# Tuning a minibinder against a Chitinophaga response regulator

The target is a response regulator transcription factor from Chitinophaga, possibly just one domain of it.

Target sequence: MKRILVIEDDLLMIHVVELIIQKEGHHADLAYNGKEAAMLLGTYDYDLVIADLKLPFPYLDDLSAQLRNQRARRPMPVILVLPAYFVMDSISSWFGMEAEEIIIRPFSPVELTSKIQALLN

Starting minibinder: MKTLFELIYEAVEENIGDPDKALKAAFKVRENYKKKYGEPDLDSEEWENFKDSVYNLLAFLREEEQ

The two are predicted to dock like this:
């Protein structure tokens, strides 16, 4: 059993991702915004982060700092969830962090499961 | 008693074989919920996000049936 942080402001999508994680036998903490995500990262250690880039910009610096701090102490891969129109260079500039995997919305549950399995092995 | 997600889950599950019906049913649930609790209307970007989320839920439910 692993601990996974889901960062997603869409009430339906966050629970769909939670269901996928639970089906794989893992625990999901849910953060609806960057402020909640930063607080959870400061409180708990996570084995994986799944982040949707729709998050409000004002909290991105705090979130990025917490992600870098945890990644400096232990392995914590990141999956970024992106809309199909998103420009990859903007991600690097905006988030200040490199993700291990990227998944494009809409995605199949199998696609997300496969990425989770590859990263948590 | 039931959350909006639980109501939408049930509506999509009842229409698992027809994506258009599942989307319409999910939207009807949201509209009824909005009338009770005063949720704002969706703009065009929010509508696309709603559709994506419903389709992802539908995909999850279809994999559960296999």
């Amino acid at each position: 059993m692993k601990r996974i942080l889901v960062i997603e402001d869409d009430l339906l999508m966050i629970h769909v991702v939670e269901l996928i994680i639970q089906k794989e036998g893992h625990h999901a903490d849910l953060a609806y915004n960057g402020k909640e995500a930063a607080m959870l990262l400061g409180t708990y250690d996570y084995d994986l982060v799944i982040a949707d880039l729709k998050l409000p910009f004002p909290y991105l610096d705090d979130l990025s700092a917490q992600l870098r701090n945890q990644r400096a102490r232990r392995p914590m891969p990141v999956i970024l969830v992106l809309p199909a129109y998103f420009v990859m260079d903007s991600i690097s500039s905006w988030f200040g962090m490199e993700a291990e995997e990227i998944i494009i919305r809409p995605f199949s549950p199998v696609e997300l499961t496969s990425k989770i399995q590859a990263l948590l092995n | 008693m039931k959350t909006l997600f639980e109501l939408i889950y049930e509506a999509v599950e009842e229409n698992i074989g027809d994506p258009d019906k599942a989307l319409k049913a999910a939207f009807k649930v949201r509209e009824n919920y909005k009338k009770k609790y005063g949720e704002p209307d969706l703009d065009s970007e929010e509508w696309e996000n709603f559709k994506d989320s419903v389709y992802n839920l539908l995909a999850f439910l279809r994999e559960e049936e296999q």

The structures and binding effects described here may be plausible, but all are computed and none is measured.

## Round 1: N56G

N56, on the binder's third helix, rests against target M13 and hydrogen-bonds to the backbone of target F107. Once N56G is made, the predicted interaction is about as strong as in the starting design, which remains the running best. Glycine loses both contacts and only grazes target V16 and P109. The contacts don't explain why that costs so little.

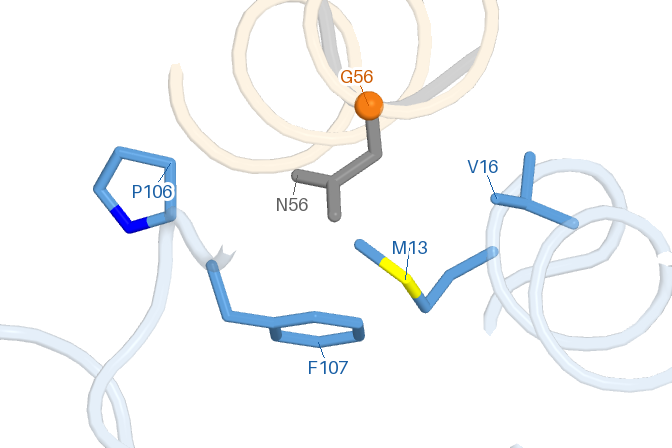
N56G, with the old side chain in gray, the new residue in orange and target M13, V16, P106 and F107 in blue. Each close-up shows one of several predicted models, with close polar atoms joined by dashes; some don't hold up in repeat predictions, and the text doesn't count them.

## Round 2: S53R+V54Y+E63D

On helix 3, S53 hydrogen-bonds to target D10 and touches L12 and M13, V54 skims target L12, and E63 meets target P109 and the V110 backbone. The sequence containing S53R+V54Y+E63D is predicted to bind far more loosely. No reliable complex emerges. Crowding by the larger arginine or tyrosine is plausible, but the substitutions can't be separated here.

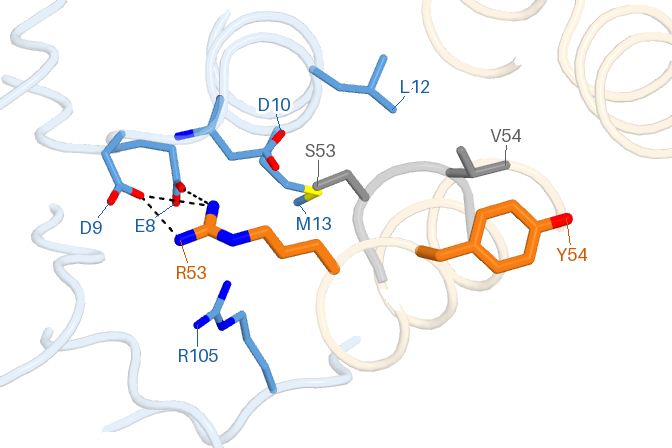
S53R and V54Y near target E8, D9, D10, L12, M13 and R105.

## Round 3: F5V

F5, on binder helix 1, lies across target L12, H15 and L19. Introducing F5V leaves the computed affinity essentially unchanged, and it is not kept. Valine touches target L11 and H15. Binder Y9 and F50 lose their hold on target L19 and L12, while binder D52 gains a salt bridge to target R105 and binder Y55 reaches target P106. These shifts may cancel out.

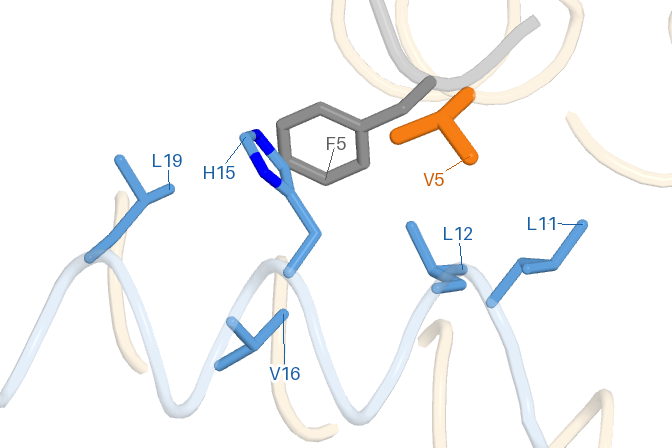
F5V with target L11, L12, H15, V16 and L19.

## Round 4: N49V+L57Q

On helix 3, N49 brushes target D10 and K54, and L57 sits against target V16. The affinity expected from N49V+L57Q trails that of the running best by a wide margin. The binder can't be placed with confidence. A polar amide facing the hydrophobic target V16 is a likely problem, though N49V may contribute.

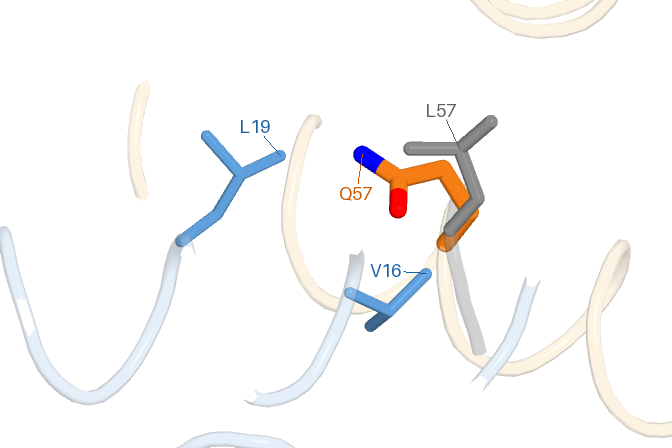
L57Q, overlaid on the earlier design's pose, beside target V16 and L19.

## Round 5: F50L+E63D+E64M

Binder F50 contacts target L12. Near the end of helix 3, E63 touches target P109 and hydrogen-bonds to the V110 backbone, while E64 forms a salt bridge with target K23. F50L+E63D+E64M is likely a wash for predicted binding, so the running best stands.

Leucine keeps the L12 contact, D63 and M64 only graze target K23, and binder S53 gains a hydrogen bond to the target M13 backbone. The two glutamates seem dispensable here, perhaps because water competes for their polar contacts.

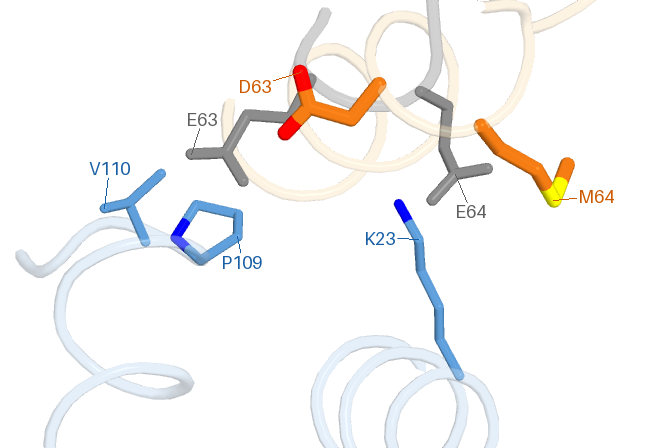
E63D and E64M near target K23, P109 and V110.

## Round 6: A59V

A59, on helix 3, leans on target P109. For A59V, the modelled effect on binding is neutral, and alanine stays. Valine touches the same proline and finds no new partner, which may be why the extra bulk adds nothing.

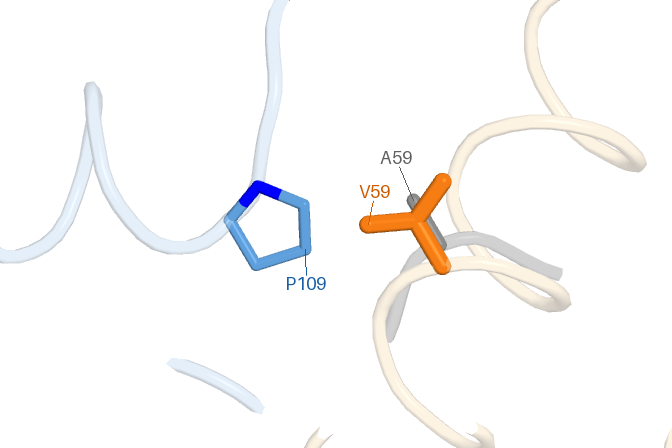
A59V beside target P109.

## Round 7: A59G+F60M

Binder A59 touches target P109, and its neighbor F60 spans target L19, I20 and K23. Once A59G+F60M is made, the predicted interaction is undermined. Glycine hardly reaches P109, and methionine contacts L19 and P109 but gives up I20 and K23. Losing the broad aromatic ring could be responsible, as could glycine's tendency to loosen a helix.

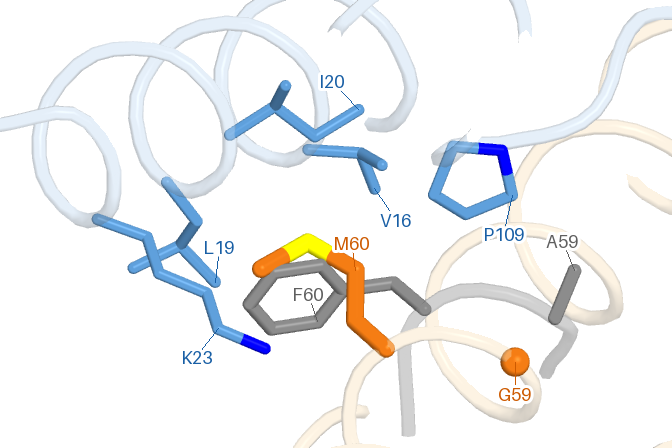
A59G and F60M with target V16, L19, I20, K23 and P109.

## Round 8: F5L+E63R+E64K

Binder F5 covers target L12, H15 and L19, while the binder's E63 meets target P109 and V110 and its E64 pairs with target K23. The sequence containing F5L+E63R+E64K is expected to bind much more loosely, and it yields no trustworthy pose. Since rounds 3 and 5 tolerate other changes at all three positions, the likeliest cause is new positive charge near target K23.

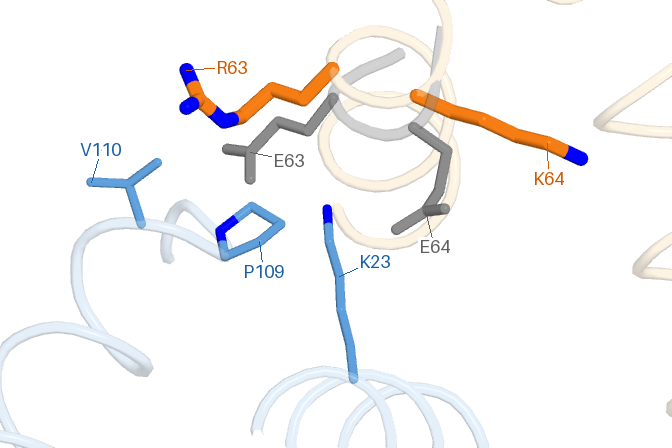
E63R and E64K, overlaid on the earlier design's pose, near target K23, P109 and V110.

## Round 9: D52K

Binder D52, on helix 3, makes only glancing contact with target M13, R105 and P106. Introducing D52K decreases the predicted affinity. Lysine still skims M13 and P106 but no longer R105, and binder N56 loses its hydrogen bond to the target F107 backbone. Repulsion from the target arginine may be nudging this stretch of helix away.

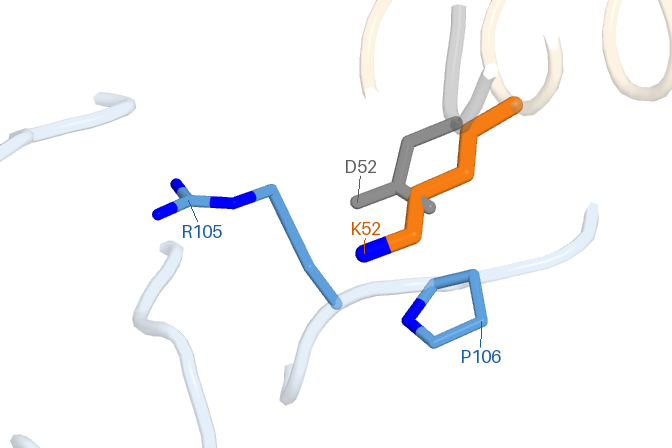
Binder D52K beside target R105 and P106.

## Round 10: S53A

Binder S53 hydrogen-bonds to target D10 while sitting against target L12 and M13. The computed affinity conferred by S53A exceeds that of the running best, so it is carried forward.

Alanine gives up the hydrogen bond but keeps both nonpolar contacts. Binder N56 now also touches target V16 and P109, though binder E63 no longer rests on that proline. A methyl group probably suits this hydrophobic spot better than a hydroxyl, and alanine also favors helices.

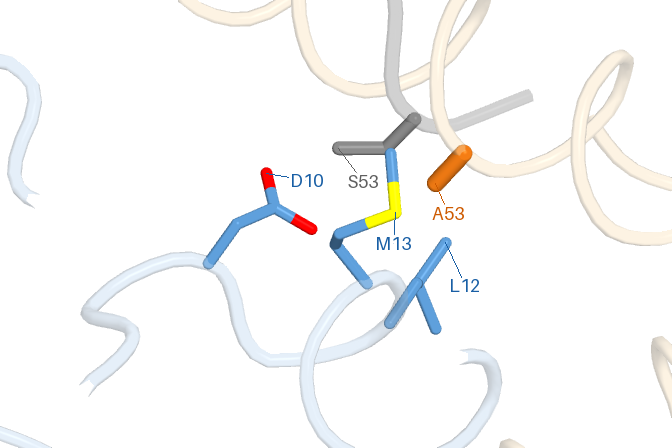
S53A with target D10, L12 and M13.

## Round 11: L57F+F60H

Binder L57 rests on target V16, and one turn along, F60 covers target L19, I20 and K23. L57F+F60H is likely a major setback for predicted binding. With no dependable complex to inspect, the cause is uncertain. Phenylalanine may be too large at 57, or histidine too polar at 60.

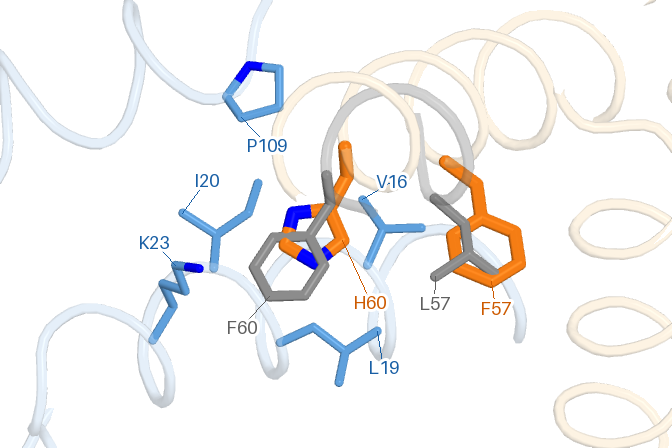
L57F and F60H among target V16, L19, I20, K23 and P109.

## Round 12: N49R+N56T

Binder N49 only brushes target D10 and K54. Binder N56 touches target M13, V16 and P109 and hydrogen-bonds to the F107 backbone. For N49R+N56T, the modelled effect on binding is favorable, and both join the running best.

Arginine forms salt bridges with target E8, D9 and D52, hydrogen-bonds to that D52's backbone, and touches target D10 and the like-charged R105. Threonine keeps the backbone hydrogen bond and lies against target M13, V16 and F107. The binder's own D52 now forms a salt bridge with target R105 and contacts P106. Matching the acidic cluster with a positive charge is an appealing explanation, but neither substitution is tested alone.

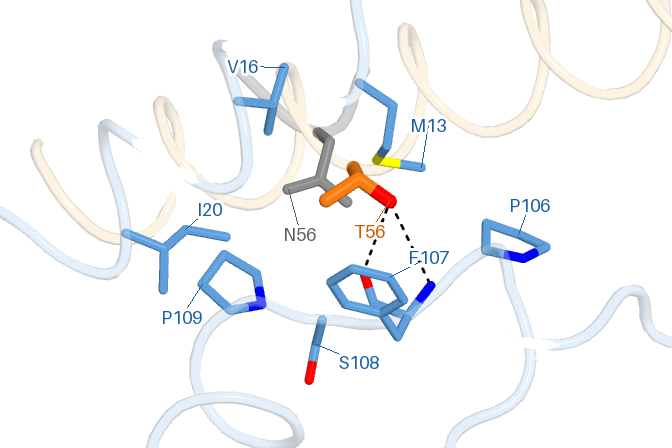
N56T with target M13, V16, I20 and P106 through P109.

## Round 13: R30L+N32E+A59Q

R30 and N32, on binder helix 2, have no lasting contact with the target, while A59 touches target P109. Once R30L+N32E+A59Q is made, the predicted interaction is strengthened, and all three are kept.

L30 and E32 remain out of contact, and glutamine rests on the same proline. Binder Y55 gains contact with target F107, and binder R49 loses target D10. These small shifts don't clearly account for the gain.

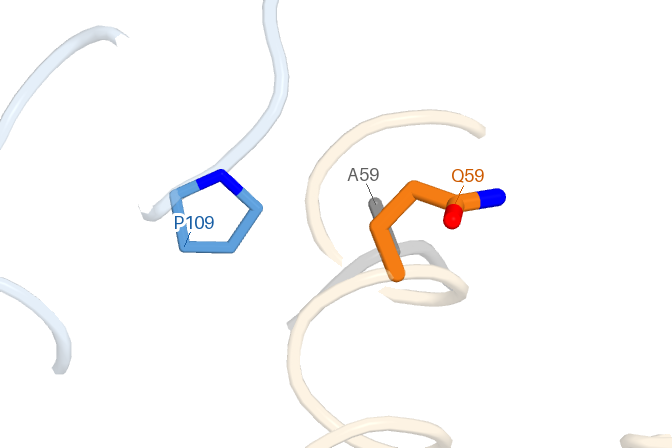
A59Q beside target P109.

## Round 14: I8L+F50Y+A53Y

I8 on helix 1 and F50 and A53 on helix 3 gather around target L12, with A53 also touching target M13. The sequence containing I8L+F50Y+A53Y is predicted to bind far more loosely than the running best.

L8 keeps its contact, Y50 scarcely reaches target L12, and Y53 spreads over target L12, M13 and V16. A large ring replacing alanine may wedge the helices apart, although the other substitutions could share the blame.

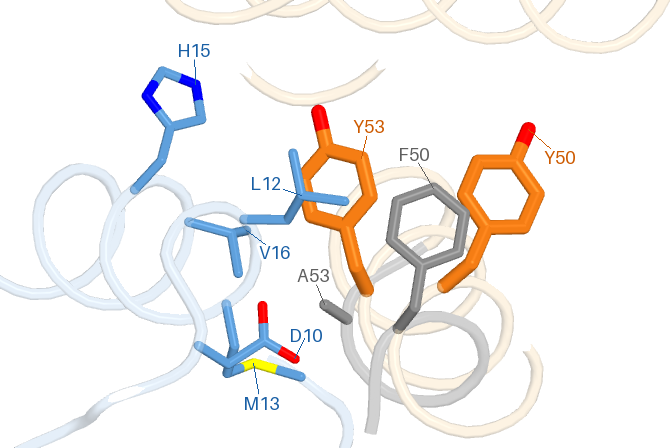
F50Y and A53Y near target D10, L12, M13, H15 and V16.

## Round 15: Q59A

Binder Q59 lies against target P109. Introducing Q59A, which restores the starting residue, leaves the expected affinity about unchanged, so glutamine stays. Alanine touches target S108 and P109, while binder Y55 loses target F107. This suggests that round 13's gain doesn't depend on glutamine and may come indirectly from the helix 2 substitutions.

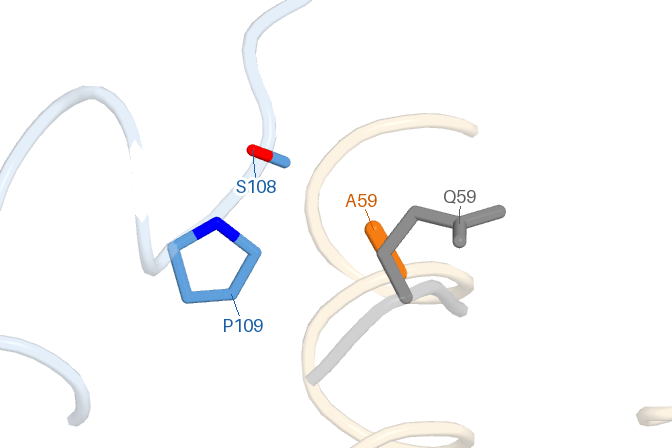
Q59A with target S108 and P109.

## Round 16: E45F+V54W+T56F

Along helix 3, E45 touches target K54, V54 skims target L12, and T56 contacts target V16 and F107, hydrogen-bonding to the latter's backbone. The affinity computed for E45F+V54W+T56F falls far short of the running best's, with no credible bound arrangement. Phenylalanine at 56 has no hydrogen-bonding side chain and may not fit, but any of these aromatics could be disruptive.

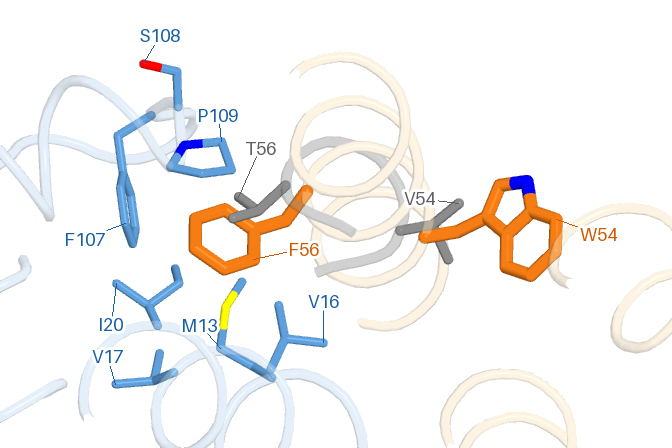
V54W and T56F near target M13, V16, V17, I20 and F107 through P109.

## Round 17: L58F

L58 is on binder helix 3 but makes no consistent contact with the target. L58F is likely a wash for predicted binding and is not adopted. Phenylalanine doesn't engage the target either, presumably because this position points away from it.

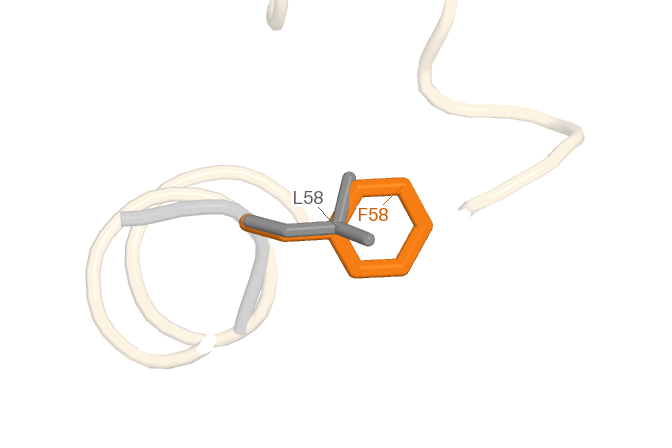
L58F, with no target residue close enough to be drawn.

## The best design and what this target wants

The best design is the one from round 13, carrying R30L+N32E+N49R+S53A+N56T+A59Q. It is predicted to bind far better than the start, with a confidently modelled interface.

Final sequence: MKTLFELIYEAVEENIGDPDKALKAAFKVLEEYKKKYGEPDLDSEEWERFKDAVYTLLQFLREEEQ

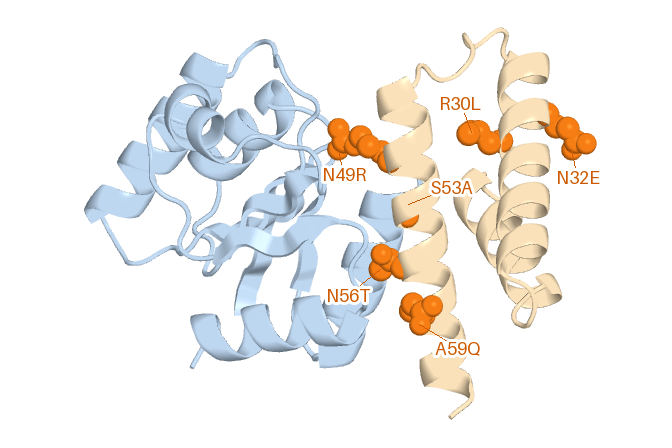
The whole final complex, with the target in pale blue, the binder in pale orange and side chains that differ from the start as orange spheres.

The predictions favor a nonpolar face against target L12, M13, V16, L19 and I20. Binder F5, I8 and Y9 supply it from helix 1, and F50, A53, L57 and F60 from helix 3. Alanine at 53 is the only gain isolated to one substitution. Smaller hydrophobic residues are tolerated at 5 and 50, whereas leucine at 57 and phenylalanine at 60 look worth keeping.

Around that core, they favor arginine at binder 49 facing target E8, D9 and D52, together with a compact threonine at binder 56 bonded to the target F107 backbone. Acidic residues suit binder 52, opposite target R105, and binder 43, which pairs with target K54 in the final model. Binder 59 accepts alanine, valine or glutamine against target P109.

The predictions argue against positive charge at binder 52. Less certainly, because these changes only appear in combinations, they also disfavor positive charge at 63 and 64, bulky residues at 53, 54 and 56, polar residues at 57 and 60, and glycine at 59.